# Interface edits in a minibinder against a clostridial DUF503 protein

The target was the DUF503 domain-containing protein from Clostridia.

Target sequence: MPLMVIGVGRATLRIAGARSLKDKRRVLKSLLTRLHNRFNVAAAEVGLHDRHREAEIGIACVSTAGSHADSILAAILEFLQIQGDIELIDYHTELF

Starting binder sequence: VRRLYELVRRLRKLRLQYGALEMILEAMKRNPEHWPGITIEEIRRQMEIVRREMEEVERELRR

In silico complex, binder last:
């Protein structure tokens, strides 16, 4: 198998407008759809499931070059920062 | 003590890698056209490599 680099991102979000878990799920579904339309990545809620105004999103990508994986993860950071329905609180990345 | 710390840290990293591969595998099953040049079989092979590495570290931790 050729070289495979796995990029991982973890984002902590605040969803100030969500008043219930149903509201949060609607916001996250919309956000995840926008992420998947913009980038070829896997993404899902991975933490803070019981909080209606907070979420932790896991992001995974695969590439043959570490610089390309880093570029994808950096572009996702910029993308998340400009979304009007969430506030990005924290963002961490790691390559494998 | 330092060796134990390094093994725990390595295991944590391997678990993160495995979880990311699981997420990619599930995404590929739903939208295979979004992942050109990479196959489900290739992801499964990488998952097995990581799983064997995790088992090796777990064995070392039992010593």
């Amino acid at each position: 198998m050729p070289l495979m680099v796995i990029g991982v991102g973890r984002a902590t979000l605040r969803i100030a407008g969500a008043r219930s878990l149903k509201d949060k799920r609607r916001v996250l579904k919309s956000l995840l759809t926008r992420l998947h339309n913009r980038f070829n990545v896997a993404a899902a809620e991975v933490g803070l499931h019981d909080r209606h105004r907070e979420a932790e999103i896991g992001i995974a990508c695969v590439s043959t070059a570490g610089s390309h994986a880093d570029s994808i993860l950096a572009a996702i950071l910029e993308f998340l920062q400009i979304q009007g329905d969430i506030e990005l609180i924290d963002y961490h990345t790691e390559l494998f | 003590v330092r060796r134990l710390y390094e093994l725990v840290r390595r295991l944590r990293k391997l678990r993160l890698q495995y979880g990311a591969l699981e997420m990619i595998l599930e995404a590929m099953k739903r939208n295979p056209e979004h992942w050109p040049g990479i196959t489900i079989e290739e992801i499964r092979r990488q998952m097995e490599i990581v799983r064997r590495e995790m088992e090796e570290v777990e064995r070392e931790l039992r010593r």

All structures and binding outcomes described here were predicted by computation, and none was measured experimentally.

## The first helix and the target's sheet

Changing binder lysine 13 to arginine and isoleucine 24 to valine was predicted to be neutral, so the starting design remained the template, the best design so far. Arg13 preserved the salt bridge to target Glu94 and the packing against target Phe96. The shorter Val24 still touched target Ala60 but traded target Ile6 and Cys61 for Val62.

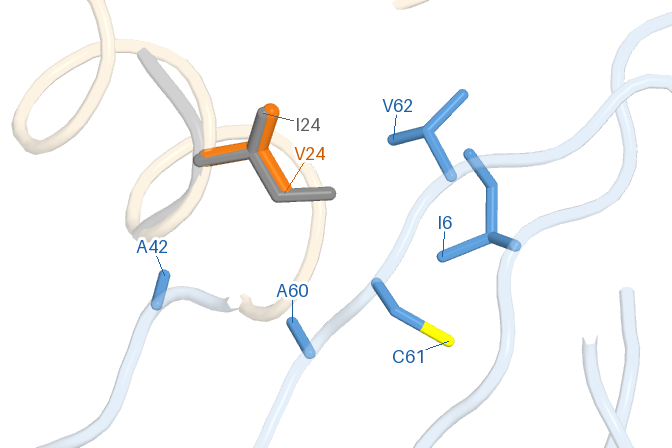
Isoleucine 24 to valine, with the old side chain gray, the new one orange, and target Ile6, Ala60, Cys61 and Val62 blue. Here and below, any dashes link polar atoms that lie close in one sampled model; the text follows the consensus of the predictions, so the two can differ.

The variant combining leucine 16 to phenylalanine with methionine 23 to glutamine was a far poorer predicted binder. Leu16 had rested on target Phe96, and Met23 on target Ala42, Ala43 and Gly58. The variant could not be placed reliably on the target, so crowding by the ring and burial of a polar amide were only possible explanations.

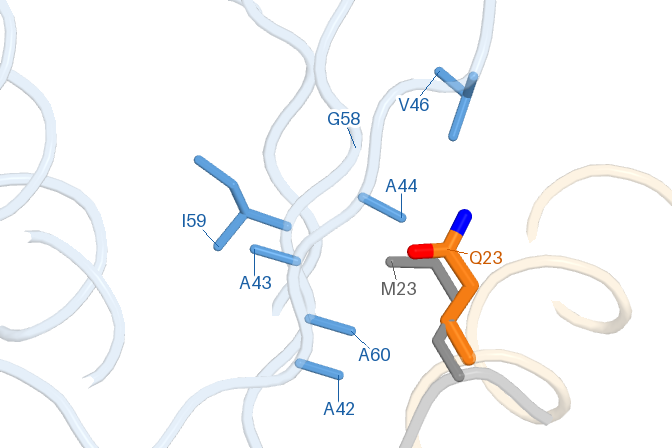
Methionine 23 to glutamine, near target Ala42, Ala43 and Gly58.

Lysine 13 to arginine with leucine 16 to valine was predicted to strengthen binding, and this variant became the template. Arg13 kept its contacts with target Glu94 and Phe96 and added a hydrogen bond to the backbone of target Leu95. Val16 touched target Val8 as well as Phe96. The smaller valine may have let the helix settle against the sheet, although neither edit was tested alone.

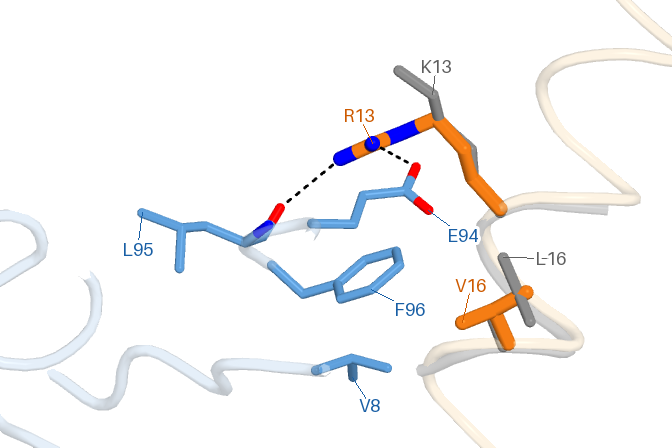
Lysine 13 to arginine and leucine 16 to valine, with target Val8, Glu94, Leu95 and Phe96.

Alanine 27 to asparagine was computed to be favorable and was carried into the template. Both side chains lay against target Ala42, while binder Trp35 lost its contact with target Asn40. These contacts did not explain the gain.

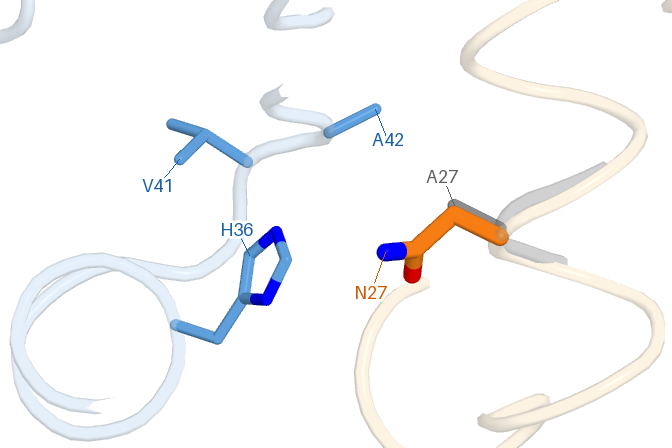
Alanine 27 to asparagine, beside target His36, Val41 and Ala42.

## The nonpolar face and the binder's loop

Leucine 21 to glutamine, paired with glutamate 42 to serine, was predicted to be harmful. Gln21 still met target Ile6, but binder Ile24 no longer did. In the second helix, Ser42 gave up only a marginal contact with target Met4. Poorer hydrophobic cover of target Ile6 seemed the likelier cause.

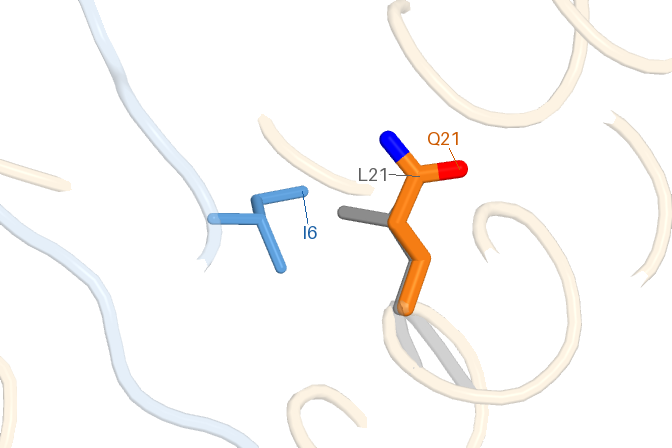
Leucine 21 to glutamine, next to target Ile6.

Editing tryptophan 35 to methionine was predicted to weaken binding. From the binder's loop, the broad indole ring had spanned target Val41, Ala42 and Val62, whereas methionine reached only Val41. A narrow, flexible chain apparently could not cover the same patch.

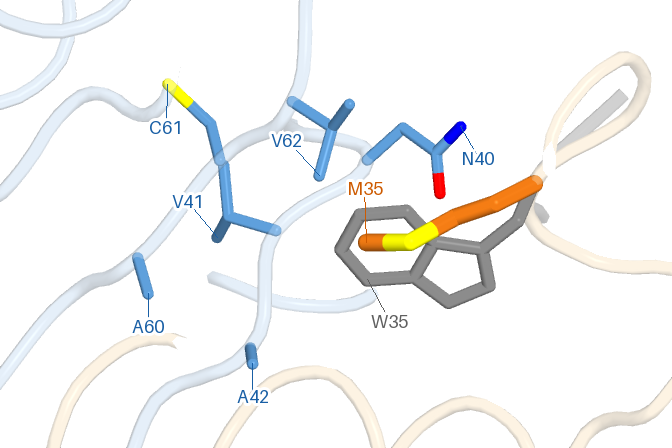
Tryptophan 35 to methionine, with target Val41, Ala42 and Val62.

Together, glutamine 17 to leucine and leucine 61 to isoleucine were predicted to be harmless, and the template was unchanged. Leu17 retained target Phe96 and added target Ile6, and binder Met23 picked up target Ile59. Binder position 61 made no lasting contact with either side chain. The additional nonpolar contacts brought no evident advantage.

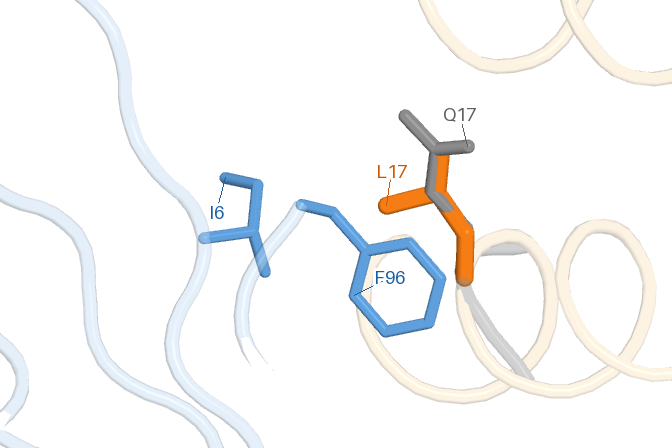
Glutamine 17 to leucine, near target Ile6 and Phe96.

Alanine 20 to tyrosine was computed to be unfavorable. Alanine had only grazed target Ile6, Val8 and Ala60, while tyrosine pressed against target Val8, Gly58 and Ala60. Binder Met23 gained target Ala44 and Ile59, but binder Val16 lost target Val8, and the template's salt bridge from Arg12 to target Glu94 disappeared. The ring probably wedged that part of the helix away from the sheet.

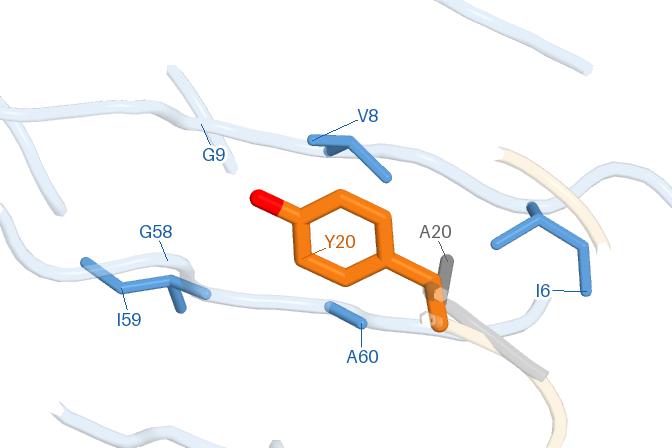
Alanine 20 to tyrosine, facing target Ile6, Val8, Gly58 and Ala60.

Combining asparagine 31 to arginine with tryptophan 35 to methionine gave a poorer predicted binder. Unlike Asn31, which had no stable partner, Arg31 lay against target His36 and hydrogen-bonded to its backbone. Binder Ile24 also gained target Cys61. Met35, however, held only target Val62, and the new contacts apparently did not make up for the missing indole.

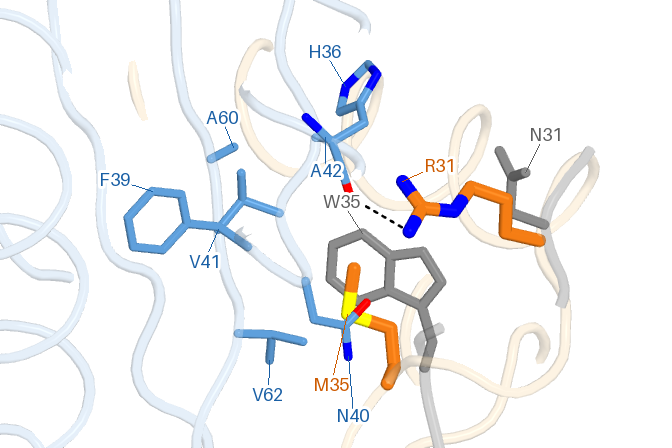
Asparagine 31 to arginine and tryptophan 35 to methionine, with target His36, Val41, Ala42 and Val62.

## The target's C-terminal strand and the sheet beside it

Arginine 12 to tyrosine with glutamine 17 to glycine was predicted to be strongly deleterious. Tyr12 forfeited the salt bridge to target Glu94 and found no other partner, and Gly17 scarcely reached target Phe96, where glutamine had packed. Glycine also tends to destabilize helices, so either edit could have contributed.

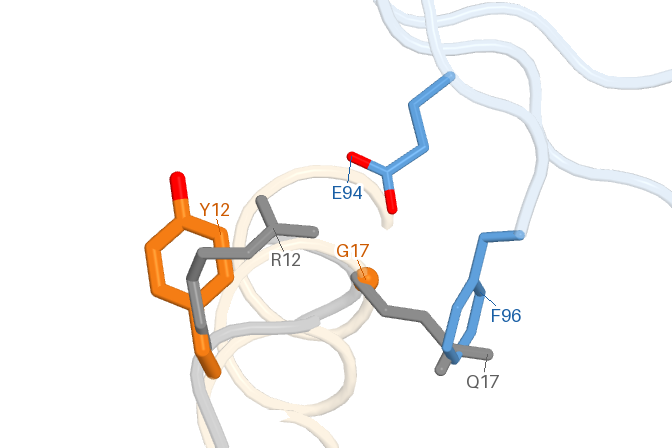
Arginine 12 to tyrosine and glutamine 17 to glycine, near target Glu94 and Phe96.

On its own, arginine 13 to valine was predicted to weaken binding greatly. Valine still touched target Phe96 but could form neither the salt bridge to target Glu94 nor the hydrogen bond to target Leu95. Binder Arg12 lost its salt bridge too, suggesting that the whole polar attachment to this strand had loosened.

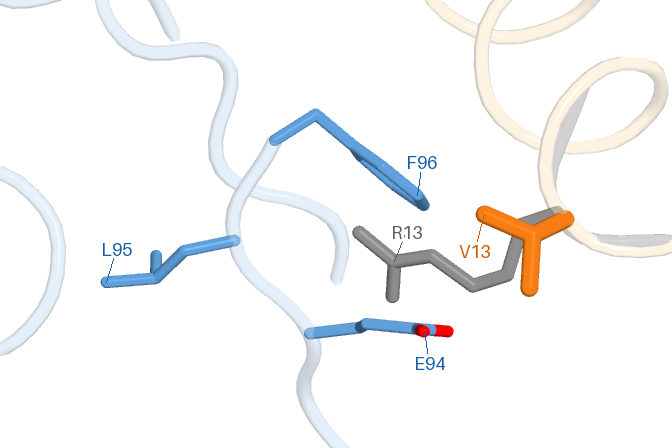
Arginine 13 to valine, with target Glu94, Leu95 and Phe96.

Asparagine 27 to leucine was computed to be highly unfavorable. Leucine contacted target Val41 in addition to Ala42, while binder Trp35 lost both and met target Asn40 instead. Binder Met23 lost target Gly58, and binder Ile24 gained target Cys61. Leucine seemed to compete with the tryptophan for space that the smaller alanine and asparagine left free.

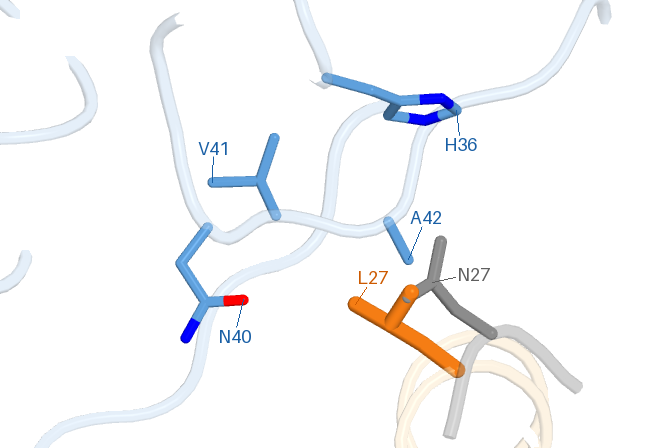
Asparagine 27 to leucine, beside target Asn40, Val41 and Ala42.

Alanine 20 to phenylalanine, together with arginine 45 to leucine, was predicted to be harmful. Phe20 reached target Val8, Arg10 and Gly58, whereas binder position 45 stayed out of steady contact. Binder Met23 and His34 gained target Ile59 and His36, respectively. As with tyrosine, though, binder Arg12 and Val16 parted from target Glu94 and Val8, again pointing to excess bulk at position 20.

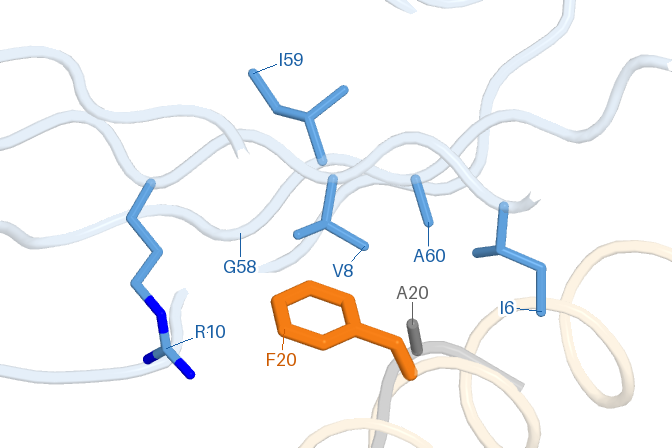
Alanine 20 to phenylalanine, facing target Val8, Arg10 and Gly58.

## The edges of the interface

Glutamine 17 to methionine was predicted to be neutral and was not retained. Either side chain leaned on target Phe96, suggesting that this contact did not depend on the amide.

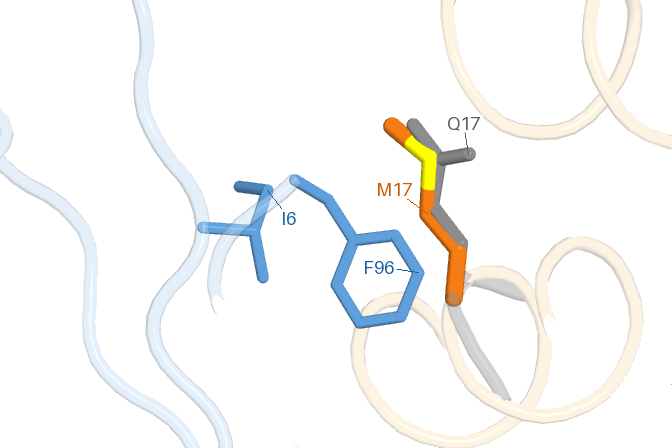
Glutamine 17 to methionine, near target Ile6 and Phe96.

Pairing glutamine 17 to methionine with histidine 34 to glutamine left predicted binding about the same, and the template stood. Met17 again met target Phe96. In the loop, Gln34 replaced the histidine's contact with target Asn40 by a hydrogen bond to the backbone of target His36, apparently an even exchange.

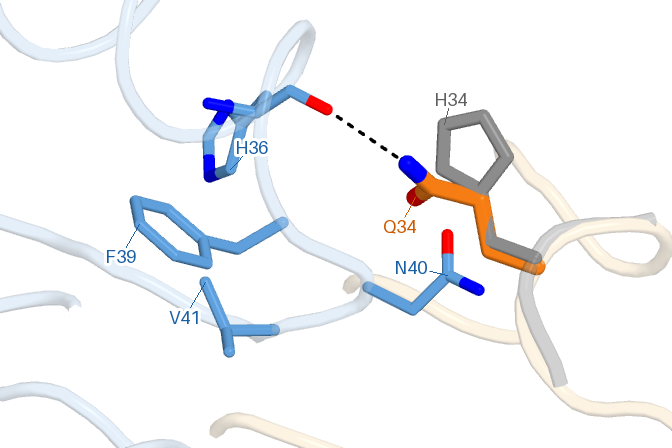
Histidine 34 to glutamine, with target His36 and Asn40.

Changing arginine 13 to methionine produced a poorer predicted binder. Methionine lay along target Glu94 and Phe96 but lacked arginine's salt bridge and hydrogen bond. The penalty was smaller than with valine, perhaps because the longer chain preserved more packing and binder Arg12 kept its salt bridge.

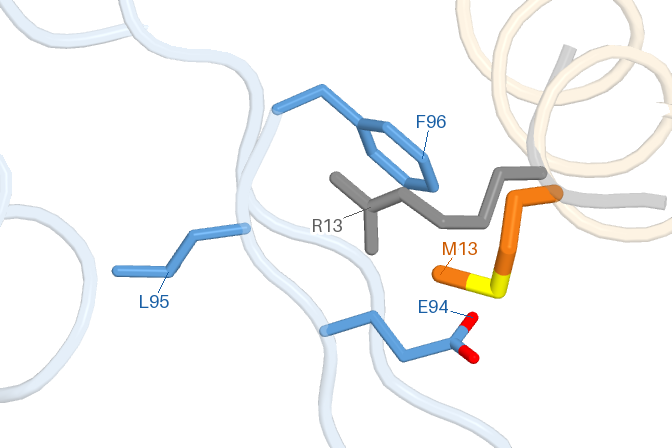
Arginine 13 to methionine, beside target Glu94, Leu95 and Phe96.

Leucine 21 to glycine with histidine 34 to asparagine was predicted to be deleterious. Asn34 maintained the contact with target Asn40, and binder Ile38 gained target Met4, but Gly21 no longer reached target Ile6. Lost packing or a less stable helix at position 21 was a plausible cause, though the edits were not separated.

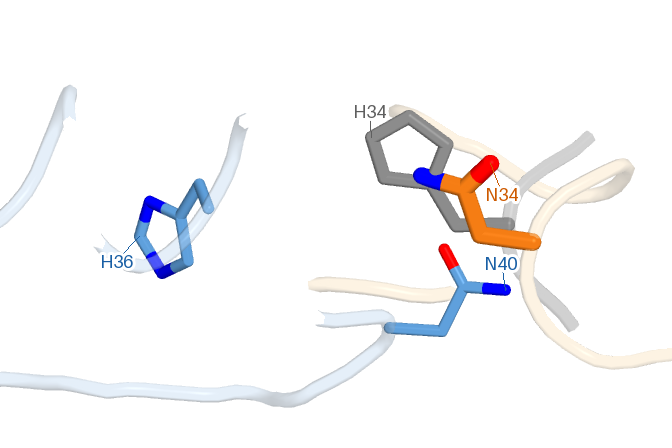
Histidine 34 to asparagine, near target His36 and Asn40.

## The interface as a whole

The best design carried lysine 13 to arginine, leucine 16 to valine and alanine 27 to asparagine. It was a far better predicted binder than the starting design, and its interface was modelled with confidence.

Final binder sequence: VRRLYELVRRLRRLRVQYGALEMILENMKRNPEHWPGITIEEIRRQMEIVRREMEEVERELRR

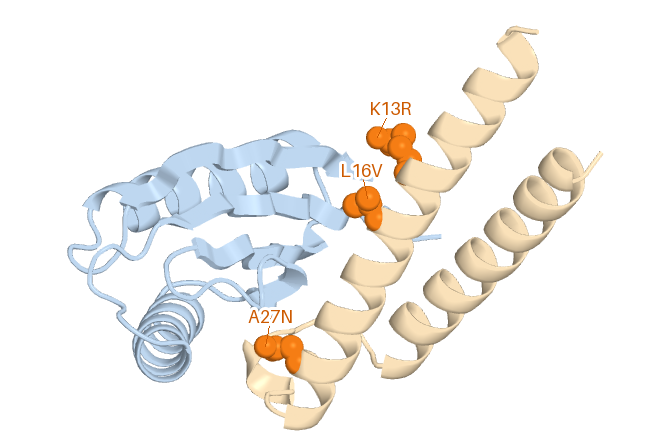
The final complex, with the target pale blue, the binder pale orange and side chains that differ from the start as orange spheres.

The predictions favored a binder that covered the target's nonpolar sheet and made polar contacts with its C-terminal strand. Arginine suited binder position 13, where it engaged target Glu94, the Leu95 backbone and Phe96, with binder Arg12 sharing the glutamate. Binder Val16, Leu21, Met23 and Ile24 supplied the hydrophobic face, although each was edited only alongside another position. A broad aromatic side chain was preferred at position 35, over target Val41, Ala42 and Val62, with a compact asparagine nearby at 27. Position 17 accepted glutamine, leucine or methionine, and position 34 histidine or glutamine.

The predictions argued against aromatic rings at binder position 20, leucine at 27, uncharged replacements at 13 and methionine at 35. Paired edits also cast doubt on glutamine at 21 or 23 and on glycine within the first helix. Added contacts were disfavored when they came at the expense of those made by binder Arg12, Val16 or Trp35.